A tryptophan in a loop marks this site on the DUF192 domain-containing protein from Halomonas. It shares the surface with phenylalanines, a histidine and several arginines, and the partner offered to it is a 93-residue minibinder. No binder here has been made or assayed, so all structures and outcomes are computed.

Target sequence: MGYKSGKIYNLNSNEVLFSQSVCPEGFLARLRGLQWRAELNEDQAWWFRSCNSVHTFGMKFSLDVIHLSDNGMIIKIDEHIKKRRISFSSKGSTVVEIKAGLAASKGLKCGIFLGWSNA

Starting binder: EEDVDIHIKKEDDEVYVFIFLLDGNLLIELVIKKEDDGDLSMYLDVELDEDYVDMDNVFIYIESISFDGDTATLRLYIEVNGEIYVVTITVEL

Folding the sequences together gives this model.
Amino acid sequence: MGYKSGKIYNLNSNEVLFSQSVCPEGFLARLRGLQWRAELNEDQAWWFRSCNSVHTFGMKFSLDVIHLSDNGMIIKIDEHIKKRRISFSSKGSTVVEIKAGLAASKGLKCGIFLGWSNA
Amino acid sequence: EEDVDIHIKKEDDEVYVFIFLLDGNLLIELVIKKEDDGDLSMYLDVELDEDYVDMDNVFIYIESISFDGDTATLRLYIEVNGEIYVVTITVEL
Repeated sequence: MGYKSGKIYNLNSNEVLFSQSVCPEGFLARLRGLQWRAELNEDQAWWFRSCNSVHTFGMKFSLDVIHLSDNGMIIKIDEHIKKRRISFSSKGSTVVEIKAGLAASKGLKCGIFLGWSNA
Repeated sequence: EEDVDIHIKKEDDEVYVFIFLLDGNLLIELVIKKEDDGDLSMYLDVELDEDYVDMDNVFIYIESISFDGDTATLRLYIEVNGEIYVVTITVEL
């Protein structure tokens, strides 16, 4: 079992933010991540557990990178992360990767809590 | 040490890590810059000889980045052509 399907929602409002999300759980699924994969659409996100850093090598599309604390609070957002970059947060526990621009359009800011729900 | 060759170069507030694989036909470059507020800016670049390896057969996974004072430890998995290399790097910032 390489990954799970689920939804990501705003814990404060109970609004579903990304209804077709993926949580990679297997070693190979986590290693490969989004590298060389097709562009995410507006309903898709990847939820990386136990993760405080991601990089942009092999990304075929632009991303927003969201870092969450261990209780799900947004603590850092790298919007439209540039190529050849590592996005890192020393206090981060989870990374959420979404299509670039969606953090802004959905009003996501530091202090908002996000949650994961299995499909 | 055998098929993986690592060189570290420190210049002022930047640390460069060069990871050579496939007899130098694949180079992964990491740059770590210490910012004034104690935060880090980090960069990753990949250069390769397309005669020896296709770019889309290269995957990099940063398993962890940890700190003990001014010492950073990075643990990476690098998959190239189905072979997985594990690299642990310790640098002084």

Substitutions are always in the binder. Each variant is built on, and compared with, the parent, meaning the best design so far.

## Variant 1

Problem: What does L44I+I60L do, exchanging isomers on binder strands 4 and 5?

Solution: The modelled interface deteriorates sharply. Binder L44 lies against target H55, F57 and I86, whereas I44 keeps I86, touches R84 and loses both rings. L60 retains the contacts of I60. Branching nearer the backbone may shorten the reach of position 44, though either substitution could contribute.

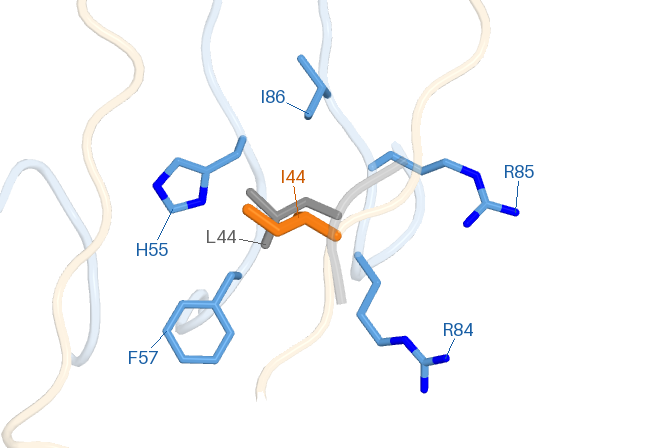
L44I beside target H55, F57 and R84 to I86, with the old side chain gray, the new one orange and target residues blue. Each close-up shows one of several predicted models, with close polar atoms joined by dashes; the text goes by what most predictions agree on, which may be fewer bonds.

## Variant 2

Problem: How does H7D+F59Y, on strands 1 and 5, affect the binder?

Solution: It is predicted to be harmless, with no clear gain, and the parent stays. Position 7 has no lasting target contact either way. Binder Y59 meets target L31, R32, Q35 and W36 just as F59 does, suggesting room for the hydroxyl.

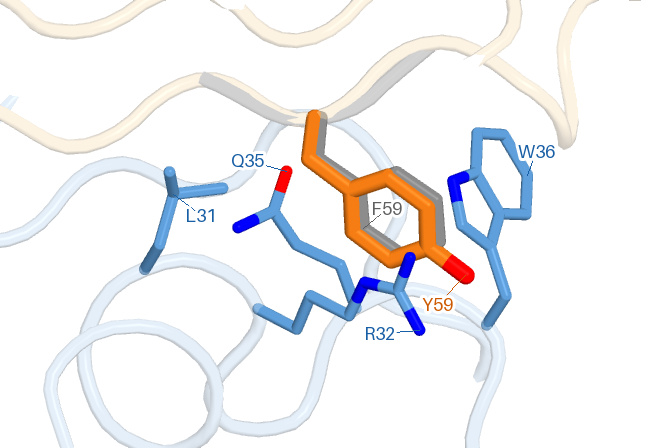
F59Y with target L31, R32, Q35 and W36.

## Variant 3

Problem: What follows from I65L+I84T, on strands 5 and 7?

Solution: Computed binding goes down steeply. Binder L65 keeps target S53 and F88 and adds a backbone hydrogen bond to N52. However, binder I84 rests on target L31, while the smaller, polar T84 only grazes F27. Binder V58 also leaves target F57. Lost nonpolar cover may outweigh the new bond.

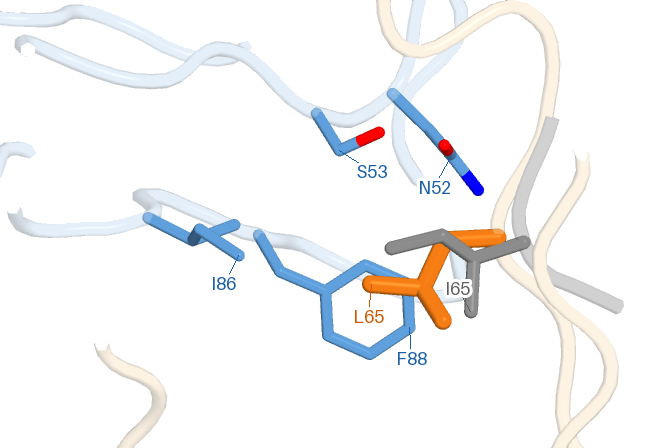
I65L with target N52, S53, I86 and F88.

## Variant 4

Problem: What happens when L44E+I60T makes two aliphatic positions polar?

Solution: Predicted affinity decreases greatly, and the binder has no reliable placement. In the parent, both side chains cover target H55 and F57. A carboxylate and a hydroxyl probably shed water there without adequate compensation.

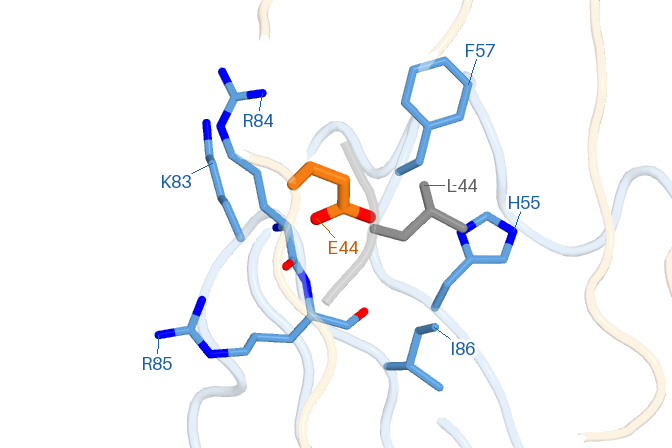
L44E overlaid on the parent's pose, with target H55, F57 and K83 to I86.

## Variant 5

Problem: S41D+Y61R adds an acid to strand 4 and a base to strand 5. With what result?

Solution: The modelled interface improves, and this variant becomes the parent. Binder S41 has no persistent partner, but D41 forms a salt bridge with target R85. Binder R61 packs against target R30 and L31 as Y61 does, although a hydrogen bond to R30 gives way to neighbouring positive charges. The bridge may offset that repulsion, but the two effects are not separated.

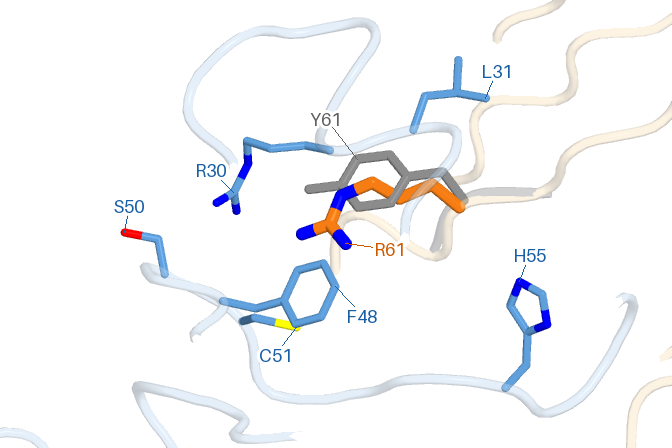
Y61R with target R30, L31, F48, S50, C51 and H55.

## Variant 6

Problem: What comes of F59I+I60T, at neighbouring positions on strand 5?

Solution: The pair is predicted to be very harmful, leaving the binding mode uncertain. Binder F59 spreads across target R32, Q35 and W36, while I60 covers H55 and F57. Removing a flat ring and a nonpolar branch plausibly weakens both patches.

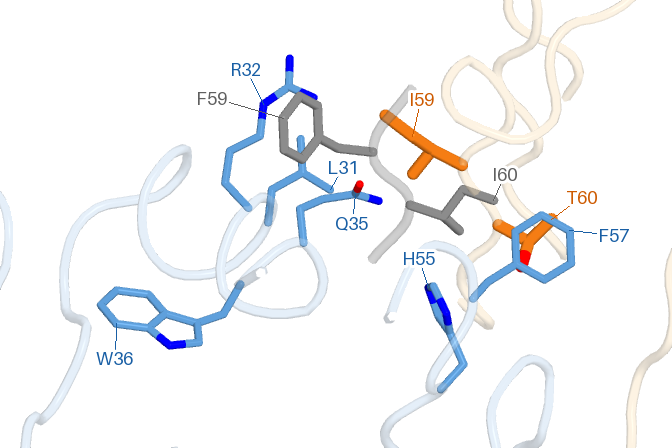
F59I+I60T with target L31, R32, Q35, W36, H55 and F57.

## Variant 7

Problem: How does V46K+I60V fare, lengthening one side chain and shortening another?

Solution: Computed binding goes far down, and no dependable pose emerges. Binder V46 and I60 both touch target F57 in the parent. Lysine brings charge toward that ring and valine withdraws a carbon, so each could disturb its nonpolar surroundings.

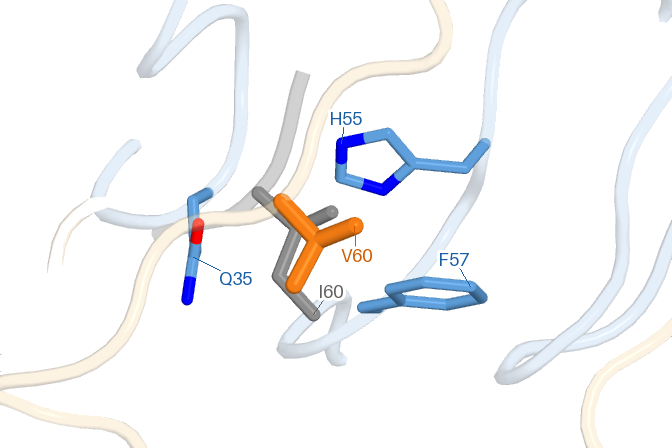
I60V with target Q35, H55 and F57.

## Variant 8

Problem: What is the effect of two added aromatics, M42W+V58F?

Solution: The modelled interface deteriorates badly, with no convincing arrangement of the chains. Binder M42 lies on target I86 and F88 and pairs its backbone with I86. Binder V58 touches target F57 and bonds through its backbone to W36. Bulky rings may not fit where the backbones approach so closely.

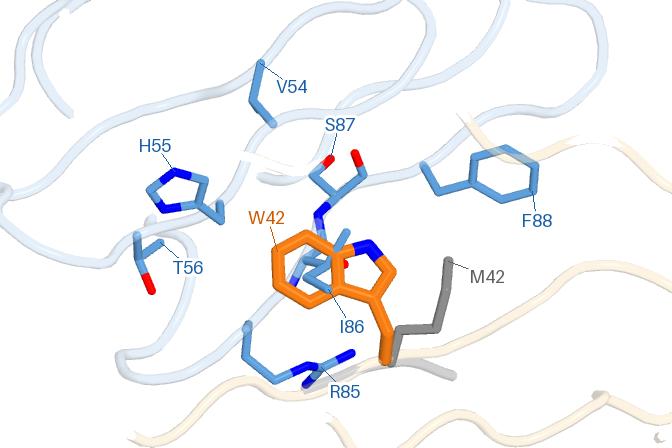
M42W superimposed on the parent's pose, with target V54 to T56 and R85 to F88.

## Variant 9

Problem: R61D+I62N reverses a charge and introduces an amide on strand 5. What happens?

Solution: Predicted affinity decreases by a wide margin. Binder D61 does turn repulsion with target R30 into a salt bridge. But N62 trades the packing of I62 on target H55 and I86 for a hydrogen bond to S53, and binder L44 and I60 also lose H55. The new polar contacts apparently cannot repay the lost packing.

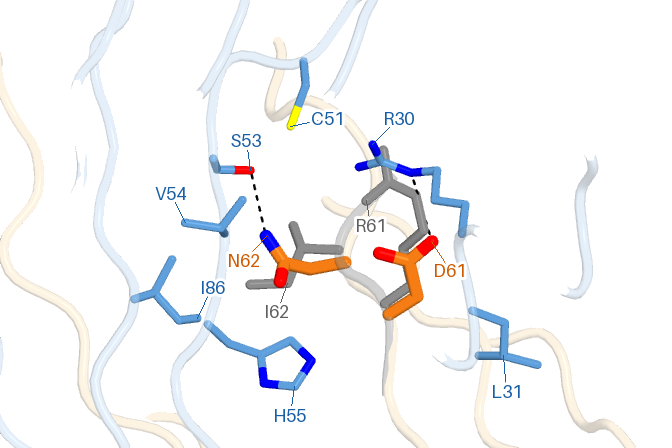
R61D+I62N with target R30, L31, C51, S53 to H55 and I86.

## Variant 10

Problem: What if V46M+M55A adds a methionine to strand 4 and removes one from a loop?

Solution: Computed binding drops heavily. Binder M46 still meets target F57, as V46 does. Binder M55 spans target W36 and F57, but A55 reaches only W36. Binder V58 loses F57 too, and M42 loses target F88. The new methionine seemingly cannot stand in for the old.

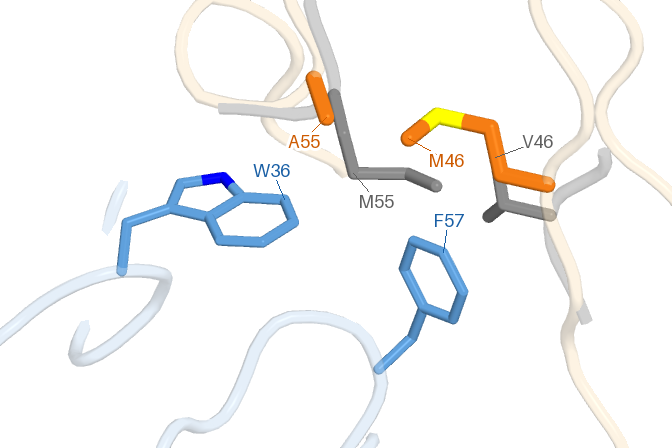
V46M+M55A with target W36 and F57.

## Variant 11

Problem: Where does L44Y+D56F lead, with new rings on strand 4 and the loop?

Solution: It is predicted to be strongly harmful. Binder Y44 keeps target H55 and F57 but exchanges I86 for packing on R84. F56 gives up the contact of D56 with target W36 and finds no stable replacement. More hydrocarbon, it seems, need not mean a closer fit.

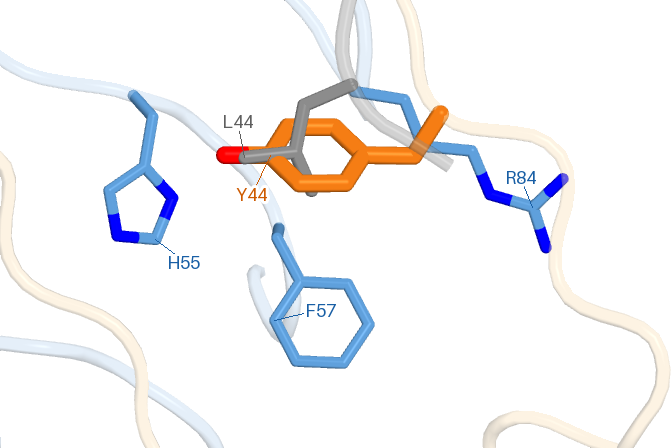
L44Y with target H55, F57 and R84, the parent overlaid on the variant's pose.

## Variant 12

Problem: The site is rich in arginine. How do the glutamates of M42E+I65E fare?

Solution: Predicted affinity decreases drastically, and the binder's position is unresolved. The parent's M42 covers target I86 and F88, and its I65 lies on S53 and F88. These partners offer no positive charge, so burying acids here is probably costly.

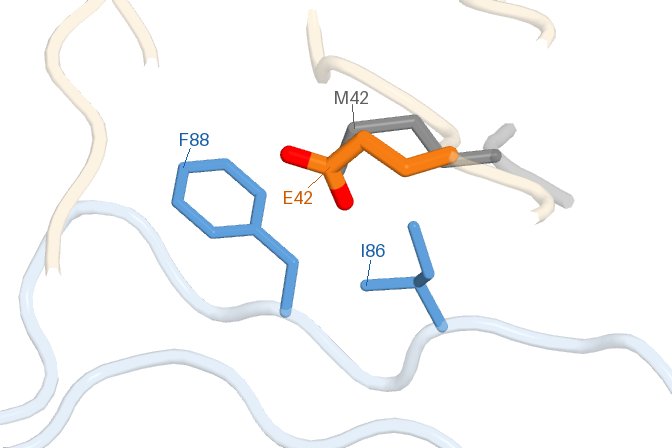
M42E placed on the parent's pose, with target I86 and F88.

## Variant 13

Problem: What does Y43F+F59I do, removing a hydroxyl from strand 4 and a ring from strand 5?

Solution: The modelled interface deteriorates severely, without a trustworthy pose. Binder Y43 normally lies along target R85, and F59 against R32, Q35 and W36. Both variants containing F59I fare poorly, which hints that the ring matters, though its loss is never tested alone.

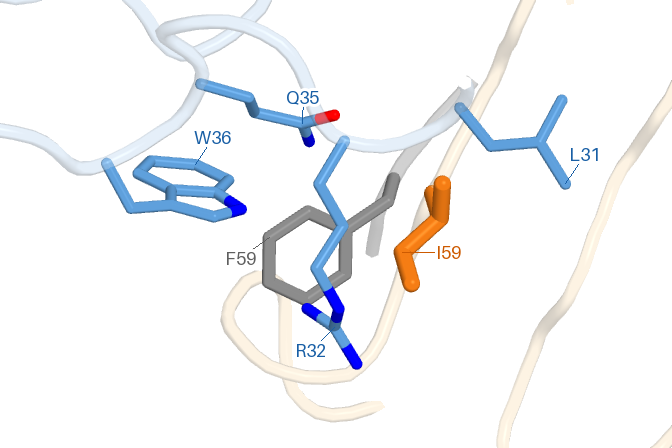
F59I with target L31, R32, Q35 and W36.

## Variant 14

Problem: D56K+S64V flips a loop charge and makes a strand 5 position nonpolar. What is the outcome?

Solution: Computed binding goes up, and both substitutions pass into the new parent. Binder K56 touches target W36 as D56 does. S64 only brushes target N52, whereas V64 bonds to it through the backbone and packs on F88. Binder I62 gains a backbone bond to target S53, while I65 lets go of N52 and S53, and I60 of H55. Valine favors strands and may help reseat this one, but lysine's share is unknown.

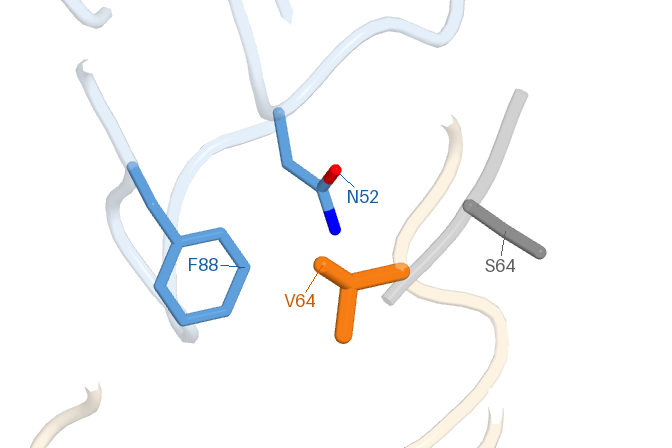
S64V with target N52 and F88.

## Variant 15

Problem: How does the new parent respond to F59Y+T71S, on strands 5 and 6?

Solution: Predicted affinity is essentially unchanged, so the parent stays. Binder Y59 preserves the contacts with target R32, Q35 and W36, and neither residue at 71 consistently meets the target. Either ring appears to serve at 59.

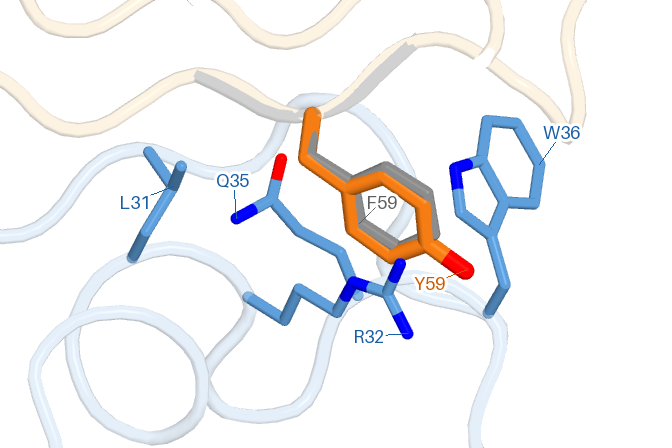
F59Y among target L31, R32, Q35 and W36.

## Variant 16

Problem: What does M42W+V58Y bring to strands 4 and 5?

Solution: Computed binding goes down markedly. Binder W42 keeps packing on target I86 but loses F88 and the backbone bond to I86. Y58 adds packing on target W36, yet binder K56 loses W36, and M55 and I60 lose F57. As in variant 8, crowding is a plausible cause.

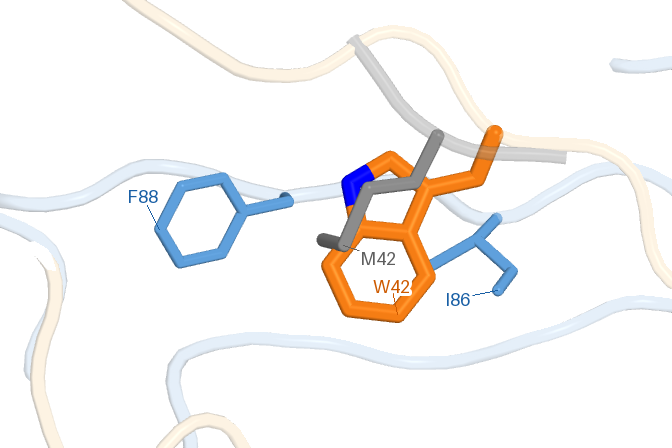
M42W with target I86 and F88.

## Variant 17

Problem: What happens when D39H+E63W replaces two acids with rings?

Solution: The pair is predicted to be highly harmful, and the chains find no well-defined fit. Binder D39 touches target F88 and hydrogen-bonds to S90, including its backbone, while E63 scarcely reaches S53. Histidine may break that anchor, or tryptophan may obstruct the approach.

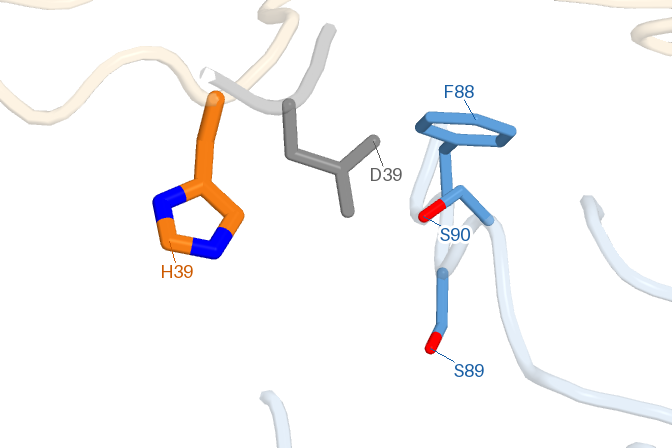
D39H with target F88, S89 and S90.

## Variant 18

Problem: D39E+V46L lengthens two strand 4 side chains by one carbon each. What follows?

Solution: Predicted affinity decreases substantially. Binder E39 still hydrogen-bonds to target S90 but loses its backbone and the contact with F88. L46 stays on target F57, while binder V58 and I60 leave it, and I62 leaves target H55. Length may matter even when chemistry is conserved.

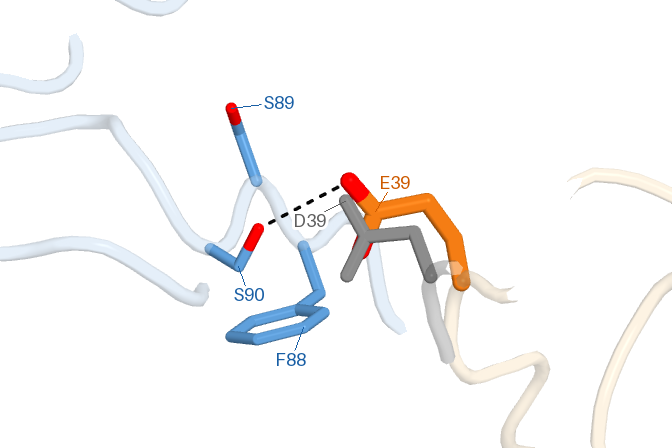
D39E with target F88, S89 and S90.

## Variant 19

Problem: How does V46I+F59Y, adding a methyl and a hydroxyl, compare with the parent?

Solution: The modelled interface deteriorates greatly. Both residues keep their partners, but binder V58 loses target F57, K56 loses target W36, and D39 loses the backbone of target S90. Since F59Y is tolerated in other pairs, suspicion falls on V46I, although its own contacts do not explain so large an effect.

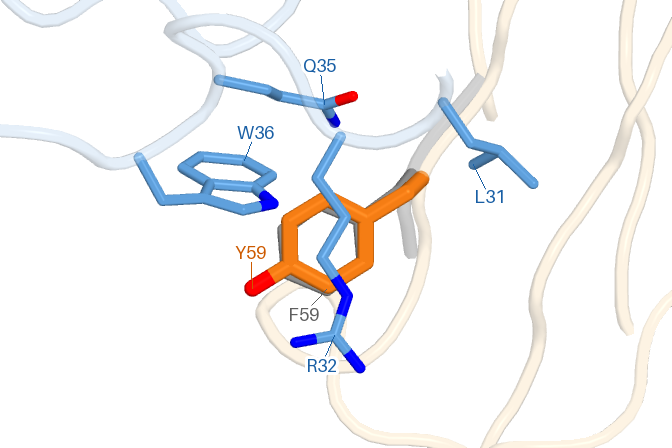
F59Y beside target L31, R32, Q35 and W36.

## The best design

Variant 14 is the best overall. It carries S41D+D56K+Y61R+S64V, and its modelled interface is confident and improves on the start.

Final binder: EEDVDIHIKKEDDEVYVFIFLLDGNLLIELVIKKEDDGDLDMYLDVELDEDYVDMKNVFIRIEVISFDGDTATLRLYIEVNGEIYVVTITVEL

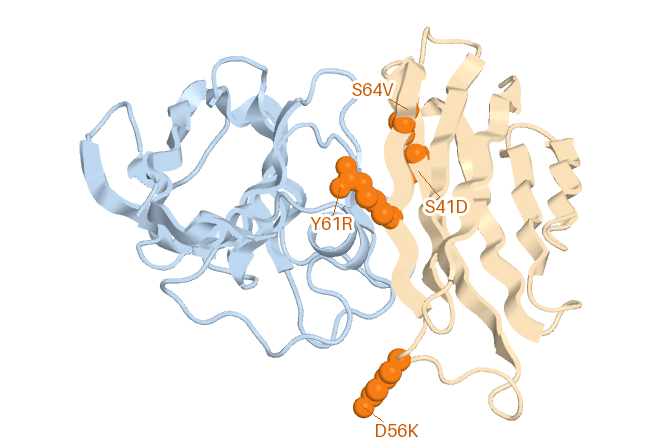
The final complex, with the target pale blue, the binder pale orange and side chains that differ from the start as orange spheres.

## What the target wants

The predictions favor a binder whose strands 4 and 5 make backbone hydrogen bonds to the target, from positions 42, 44, 58, 60, 62 and 64. Around those bonds they favor well-fitted, non-aromatic hydrophobic side chains. Binder V46, M55, V58 and I60 surround target F57, while M42, L44, I62 and V64 cover target H55, I86 and F88. Position 59 suits phenylalanine or tyrosine beside target W36, and binder Y77 and I84 cover target F27 and L31.

Acids are favored where they have partners: binder D39 at target S90, D41 at target R85, D45 at target R84 and E79 at target R32.

Because the substitutions come in pairs, the warnings for single positions are inferences. The predictions argue against polar replacements in the nonpolar patches, rings at 42, 44 or 58, anything larger than valine at 46, and a salt bridge gained at the expense of packing.